Tuning a nanobody against a sponge death domain protein

The starting design is a nanobody modelled against two helical stretches of a death domain-containing protein from the sponge Amphimedon queenslandica. Structures and binding effects here all come from computation, with nothing measured.

Target: MESHLDSRPSLAELMREVCLTAEWHHIGVMLDLDPDKLNAIHHSTTSVSDKTSDMYKLWLDSKPQATRRQLVEVLESMDLNRKALDYKKYLKGKITSFA

Starting nanobody: DVQLVESGGGLVQPGGSLRLSCAASESGYFSRIMAWYRQGPGEQRELVAVISLAGNTLYADSVKGRFTISRDNAKNMVYLLMSNLRPEDTAVYYCNRNSNGPWGQGTQVTVSS

The two are predicted to dock like this:
């Protein structure tokens, strides 16, 4: 069942379930986000958590067709398979919880 | 159903260059993200380079500055230009859209004097 993967995530969901550290900038690059805006986030004086939030917000605001599947594909291509698996497990649990 | 065909490998001396190519049997297989992976003797398969649909690239630190991933979306081809090759680059090289398979046969690169 892949229907949740083709839907748009919320920022709160991403911050809770796909917590990033060093990977946030590279993931932003592979989501094809504006490199000037990514560089501005990178060089800010904010925490890594705030930078991750800013990158996800940039993604969701600039890509109206953003889907969970797109993020999973980026994670899997970059060999971040544990994060991809955990996110997919959360999404399956979300379906089970509402049924 | 999709066959991935890697080619361009061979035996090369240290400092040499090779250009690897990747084709898929179906154009729809080439997704937004394509990557090269490699598996050396007794090693786990590792990411080498990744390229987005728009052409943005990332590289493993071990190959940064020496390898270049590129793609030709019109031809459904992905390439890896390897320069200044070292013995530690010896591996079977694979292309894929993710690290989980399915895998092609790969192409062997051997760097030896």

Numbering runs sequentially along each chain, without an antibody scheme. The binder's Ile33, Leu47, Val50 and Leu58 cover a largely greasy target patch around Met30, Val74 and Met78. In its CDR2 loop, Ser52 and Asn56 hydrogen-bond to the target's Asp32, while Ser99 in CDR3 bonds to the target's Glu76 and Asn81.

Each mutant is built on, and compared with, the working design, meaning the best so far. Mutations are always in the binder.

Problem: Is the mutant with leucine in place of Ile33 and glutamate in place of Asn56 a poorer predicted binder?

Solution: Yes, far poorer, with no reliable pose. Ile33 was packed against the target's Met30, Val74 and Ser77, and Asn56 bonded to its Asp32. Glutamate would face that aspartate with a like charge, though leucine's different branching may also matter.

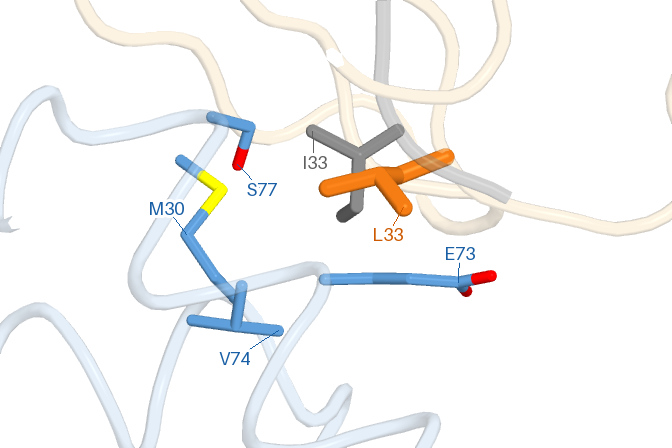
Leucine at 33 near target Met30, Glu73, Val74 and Ser77, with old side chains gray, new ones orange and target residues blue. Throughout, dashed lines are the polar contacts of just the one model drawn; the description keeps to bonds found in a majority of the models.

Problem: Would you expect aspartate in place of Ser99 and arginine in place of Asn100 to destabilise the complex?

Solution: Yes, it is likely destabilised, and its pose is uncertain. Ser99 bonded to the target's Glu76 and Asn81, which Asn100 only grazed. An aspartate beside Glu76 may be repelled.

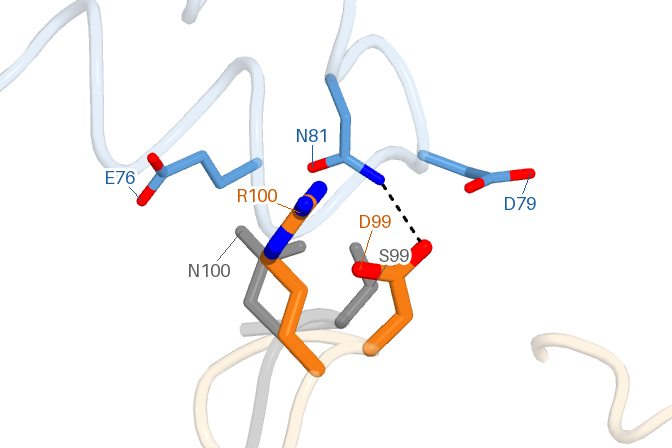
Aspartate at 99 and arginine at 100 near target Glu76, Asp79 and Asn81.

Problem: Is arginine in place of Ser52, with glycine in place of Asn56, a gain or a loss for binding?

Solution: Seemingly a large loss, with no convincing pose predicted. Both original side chains bonded to the target's Asp32. Arginine has a complementary charge but may be too long for serine's spot, and glycine has no side chain to offer.

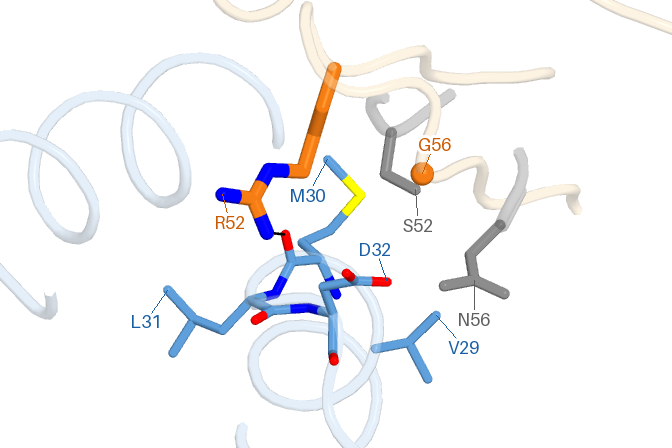
Arginine at 52 and glycine at 56 near target Val29, Met30, Leu31 and Asp32.

Problem: Do aspartates in place of Ile51 and Asn100 raise affinity?

Solution: No, predicted affinity falls sharply and the pose is unresolved. Ile51 only brushed the target's Met30 and Asn100 was equally peripheral, so lost contacts explain little. Position 51 usually faces a nanobody's core, where a charge could unsettle CDR2.

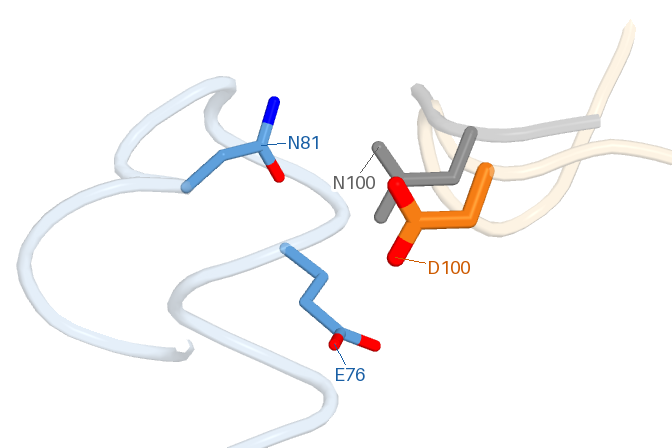
Aspartate at 100 near target Glu76 and Asn81, with the mutant laid onto the earlier pose.

Problem: Is the mutant with arginine in place of Ser52 and histidine in place of Arg97 a poorer predicted binder?

Solution: Yes, poorer, and it lacks a dependable pose. Arg97 made only glancing contact with the target's Ser77, so suspicion falls again on replacing the small serine that bonds to its Asp32.

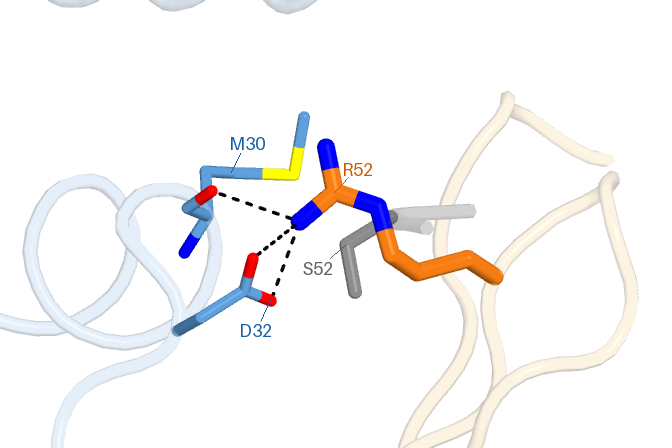
Arginine at 52 near target Met30 and Asp32.

Problem: Would you expect tyrosine in place of Ser52 and asparagine in place of Arg97 to destabilise the complex?

Solution: Yes, it is likely much less stable, with no clear pose. Tyrosine keeps a hydroxyl, but its ring probably carries it too far out to copy serine's bond to the target's Asp32. Losing Arg97's positive charge near an acidic surface could contribute.

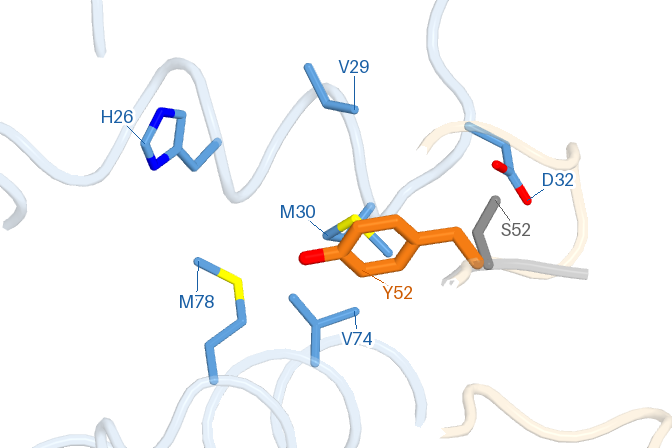
Tyrosine at 52 near target His26, Val29, Met30, Asp32, Val74 and Met78, with the mutant laid onto the earlier pose.

Problem: Is proline in place of Asn98, with asparagine in place of Ser99, a gain or a loss for binding?

Solution: A predicted gain, and this becomes the working design. Asn98 rested on the target's Glu76, whereas Pro98 spreads across its Glu73, Glu76 and Ser77. Asn99 trades serine's hydrogen bonds for packing on Glu76.

The binder's Arg32 gains a salt bridge to target Glu73, but also approaches the like-charged target Arg69. The binder's Tyr37 loses its bond to target Ser77, and Ile33 loses some packing. A stiffer CDR3 lying along the helix may outweigh these costs.

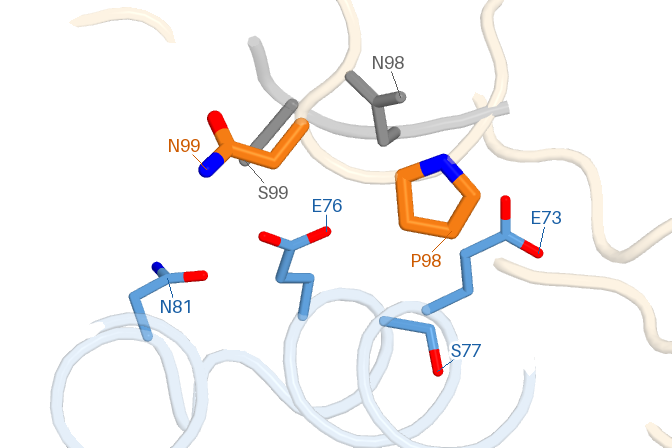
Proline at 98 and asparagine at 99 near target Glu73, Glu76, Ser77 and Asn81, with the old binder laid onto the new pose.

Problem: Do glycines in place of Asn56 and Pro98 raise affinity?

Solution: No, predicted affinity drops steeply. Asn56 bonded to the target's Asp32 and Val29 backbone, but Gly56 hardly reaches the surface. Gly98 likewise gives up proline's packing, and the binder's Asn99 comes off target Glu76. New packing elsewhere apparently cannot compensate.

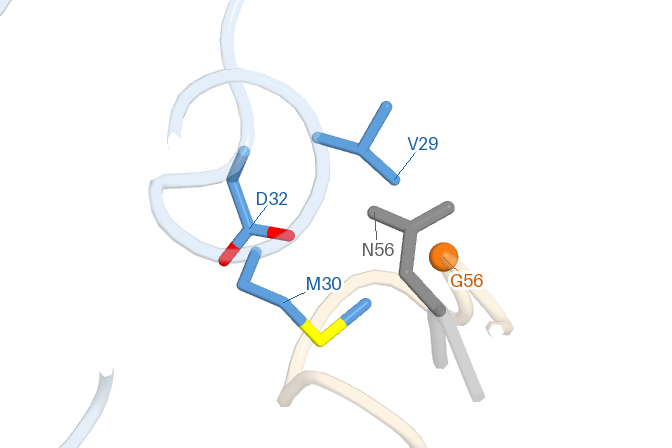
Glycine at 56 near target Val29, Met30 and Asp32.

Problem: Is the mutant with tyrosine in place of Leu58 and leucine in place of Pro98 a poorer predicted binder?

Solution: Yes, much poorer, with no trustworthy pose. Leu58 lay on the target's Met30 and Met78, and Pro98 along its Glu73 to Ser77 stretch. Both replacements are bulkier, and leucine lacks proline's backbone restraint, so either could be responsible.

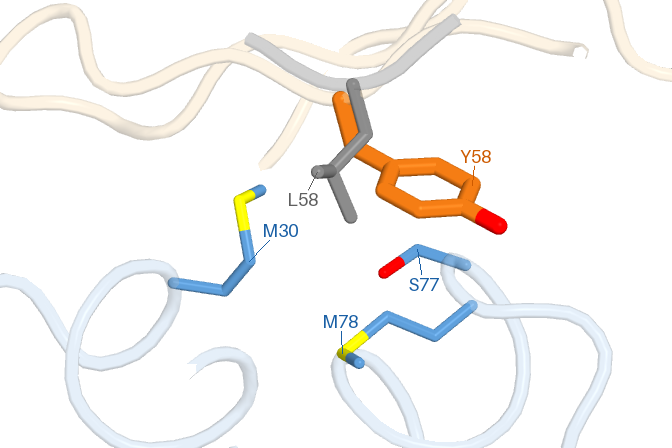
Tyrosine at 58 near target Met30, Ser77 and Met78.

Problem: Would you expect histidine in place of Arg32 and threonine in place of Val50 to destabilise the complex?

Solution: No, it is likely stabilised, and both mutations are kept. His32 exchanges arginine's salt bridge to target Glu73 for a hydrogen bond, and sheds the like-charge contact with target Arg69, which plausibly helps. Thr50, shaped like valine but polar, still sits on the target's Ser77, and the binder's Ile33 regains contact there.

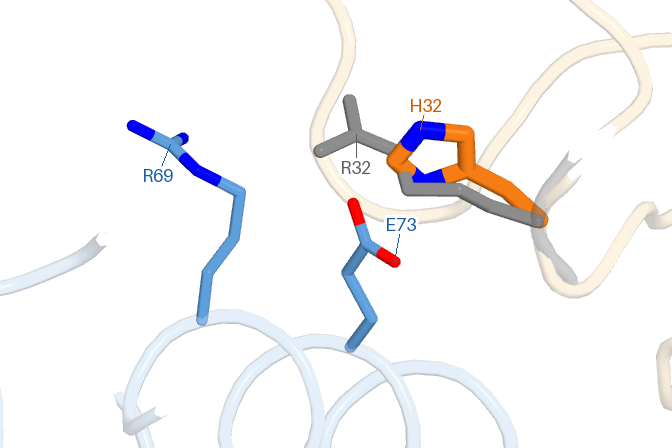
Histidine at 32 near target Arg69 and Glu73.

Problem: Is arginine in place of His32, with aspartate in place of Ser52, a gain or a loss for binding?

Solution: Seemingly a heavy loss, with the modelled pose in doubt. His32 bonded to target Glu73, and Ser52 to target Asp32. Arginine risks meeting the target's Arg69 again, while aspartate would set one acid against another.

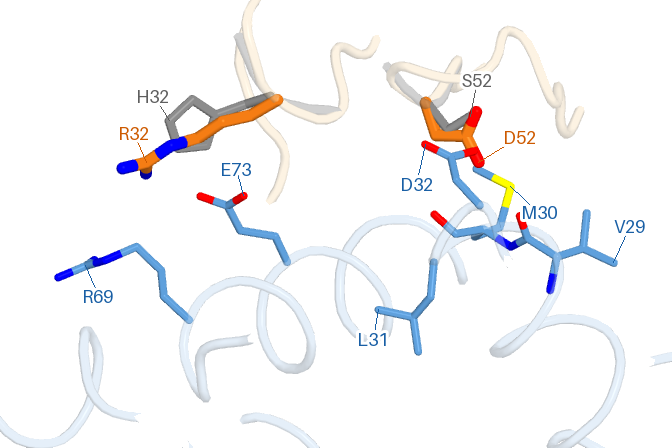
Arginine at 32 and aspartate at 52 near target Val29 to Asp32, Arg69 and Glu73, with the mutant laid onto the earlier pose.

Problem: Do arginine in place of His32 and asparagine in place of Thr50 raise affinity?

Solution: No, predicted affinity is far lower. The binder's Arg32 abandons target Glu73 for a salt bridge with the target's Asp32, packing on its Gln70 and nearing its like-charged Lys63. Asn50 adds a bond to the target's Ser77 backbone, but the binder's Ile33 slips off that residue. The new bonds may come at the price of a worse overall fit.

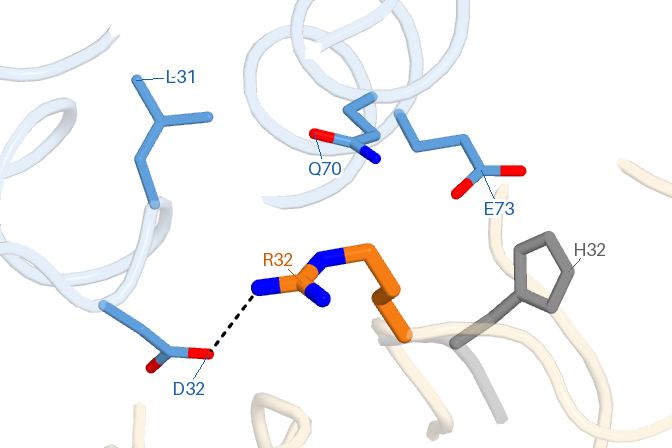
Arginine at 32 near target Leu31, Asp32, Gln70 and Glu73.

Problem: Is the mutant with isoleucine in place of Gly28 and phenylalanine in place of Leu53 a poorer predicted binder?

Solution: No, a better one, and it takes over as the working design. Direct contacts don't explain why: position 28 has no lasting contact, and position 53 only skims the target's Asp32, before and after. The effect may come through CDR1, where Ser31 now bonds to target Glu73 and His32 moves to the target's Met30 backbone and Leu31, while Ile33 leaves target Ser77.

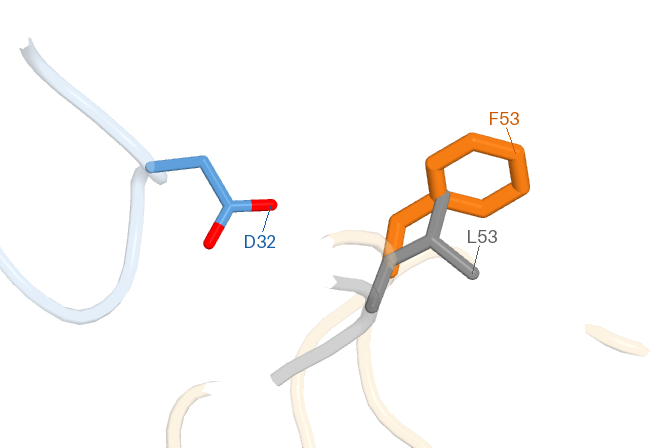
Phenylalanine at 53 near target Asp32.

Problem: Would you expect glutamate in place of Ile33 and valine in place of Phe53 to destabilise the complex?

Solution: Yes, likely severely, and no firm pose emerges. Ile33 packed on the target's Glu73 and Val74, with a backbone bond to Glu73. Glutamate would put a charge between an acid and a greasy side chain, a likelier problem than shrinking the peripheral Phe53.

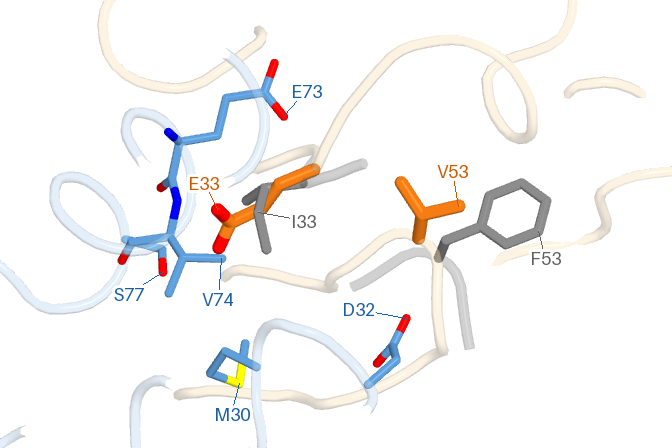
Glutamate at 33 and valine at 53 near target Met30, Asp32, Glu73, Val74 and Ser77, with the mutant laid onto the earlier pose.

Problem: Is glycine in place of Ser31, with aspartate in place of Ile33, a gain or a loss for binding?

Solution: A large predicted loss, again without a settled pose. Glycine removes the hydroxyl of Ser31, which bonded to target Glu73. Aspartate probably brings the same mismatch as glutamate where Ile33 covered target Val74.

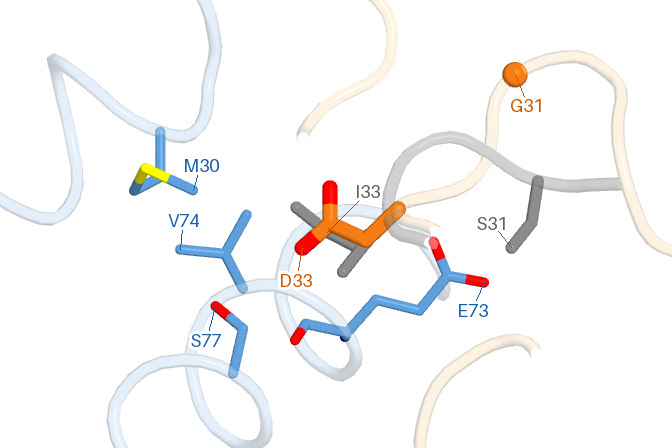
Glycine at 31 and aspartate at 33 near target Met30, Glu73, Val74 and Ser77, with the mutant laid onto the earlier pose.

Problem: Do phenylalanine in place of Tyr29 and tyrosine in place of Leu58 raise affinity?

Solution: Yes, predicted affinity improves, and both carry forward. Position 29 stays clear of the target. Tyr58 loses leucine's contact with target His26 but keeps its packing on Met30 and Met78, adding a bond to the Met78 backbone. The binder's His32 returns to target Glu73, replacing Ser31 there, while Ile33 regains target Ser77 and Leu47 reaches target Asp79.

Tyrosine's earlier poor showing may therefore reflect the accompanying leucine at 98, although the surrounding design has changed too.

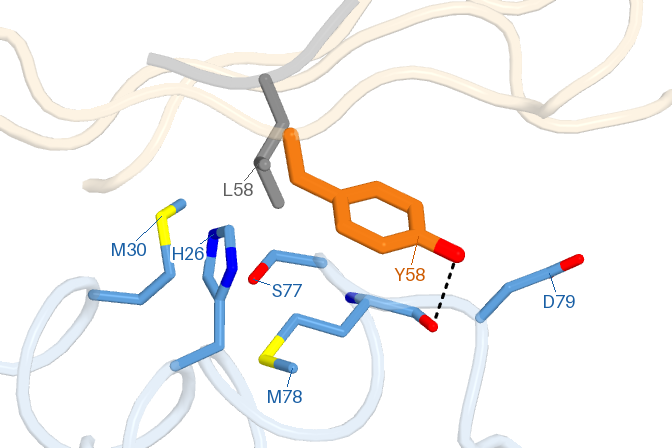
Tyrosine at 58 near target His26, Met30, Ser77, Met78 and Asp79.

Problem: Is the mutant with lysine in place of Ser31 and serine in place of Asn100 a poorer predicted binder?

Solution: No, it is about equivalent, so the working design stands. Neither position keeps hold of the target before or after, which may explain the tolerance. A salt bridge from the binder's Arg97 to target Glu73 disappears at little apparent cost.

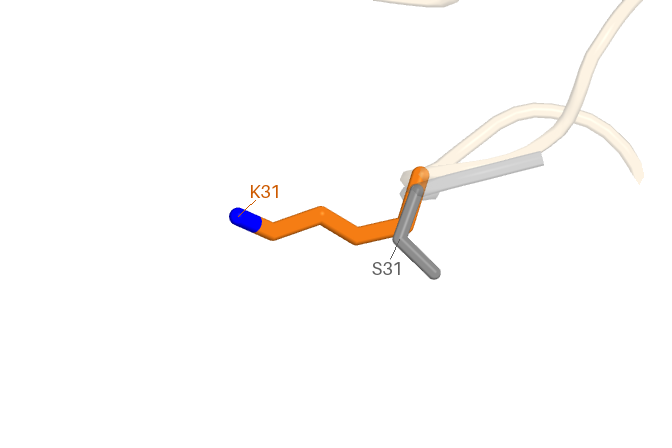
Lysine at 31, with no target residue close enough to draw.

Problem: Would you expect methionine in place of Asn56 and leucine in place of Thr57 to destabilise the complex?

Solution: Yes, likely by a wide margin, and no credible pose remains. Methionine cannot copy Asn56's bonds to the target's Asp32 and Val29 backbone. Thr57 bonded to target His26 through its own backbone, which leucine retains, so position 56 is the stronger suspect.

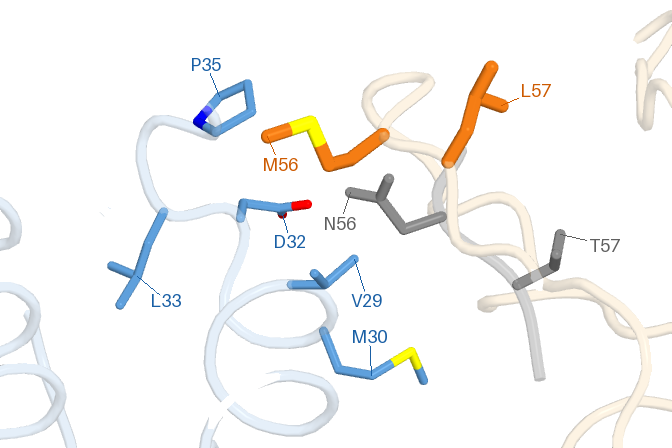
Methionine at 56 and leucine at 57 near target Val29, Met30, Asp32, Leu33 and Pro35.

The best design overall carries Ile28, Phe29, His32, Thr50, Phe53, Tyr58, Pro98 and Asn99. It is predicted to bind far better than the start, with a confidently modelled interface.

Final nanobody: DVQLVESGGGLVQPGGSLRLSCAASESIFFSHIMAWYRQGPGEQRELVATISFAGNTYYADSVKGRFTISRDNAKNMVYLLMSNLRPEDTAVYYCNRPNNGPWGQGTQVTVSS

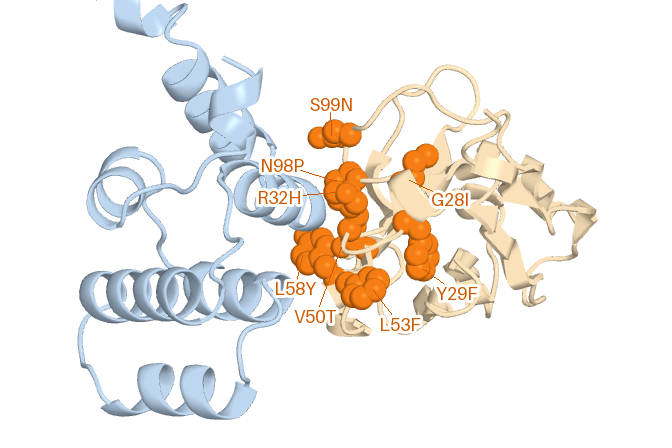
The final complex, target pale blue and binder pale orange, with side chains that differ from the start as orange spheres.

So what does this target want? Since the mutations came in pairs, single preferences are inferences. The predictions favor compact, neutral hydrogen-bond donors facing its Asp32, namely the binder's Ser52 and Asn56. They favor hydrophobic cover from the binder's Ile33 on target Val74, and from Tyr58 on target Met30 and Met78, where tyrosine also bonds to the backbone.

Along the target's Glu73 to Asn81 stretch, they favor binder His32 and Arg97 at Glu73, a small polar Thr50 at Ser77, a rigid Pro98 against Glu76 and Ser77, and Asn99 bonding to Asn81. Binder positions 31 and 100 appear more forgiving. The predictions argue against acids at binder positions 33, 52, 56 or 99, bulk at 52, a return to arginine at 32, and giving up Asn56 or Pro98.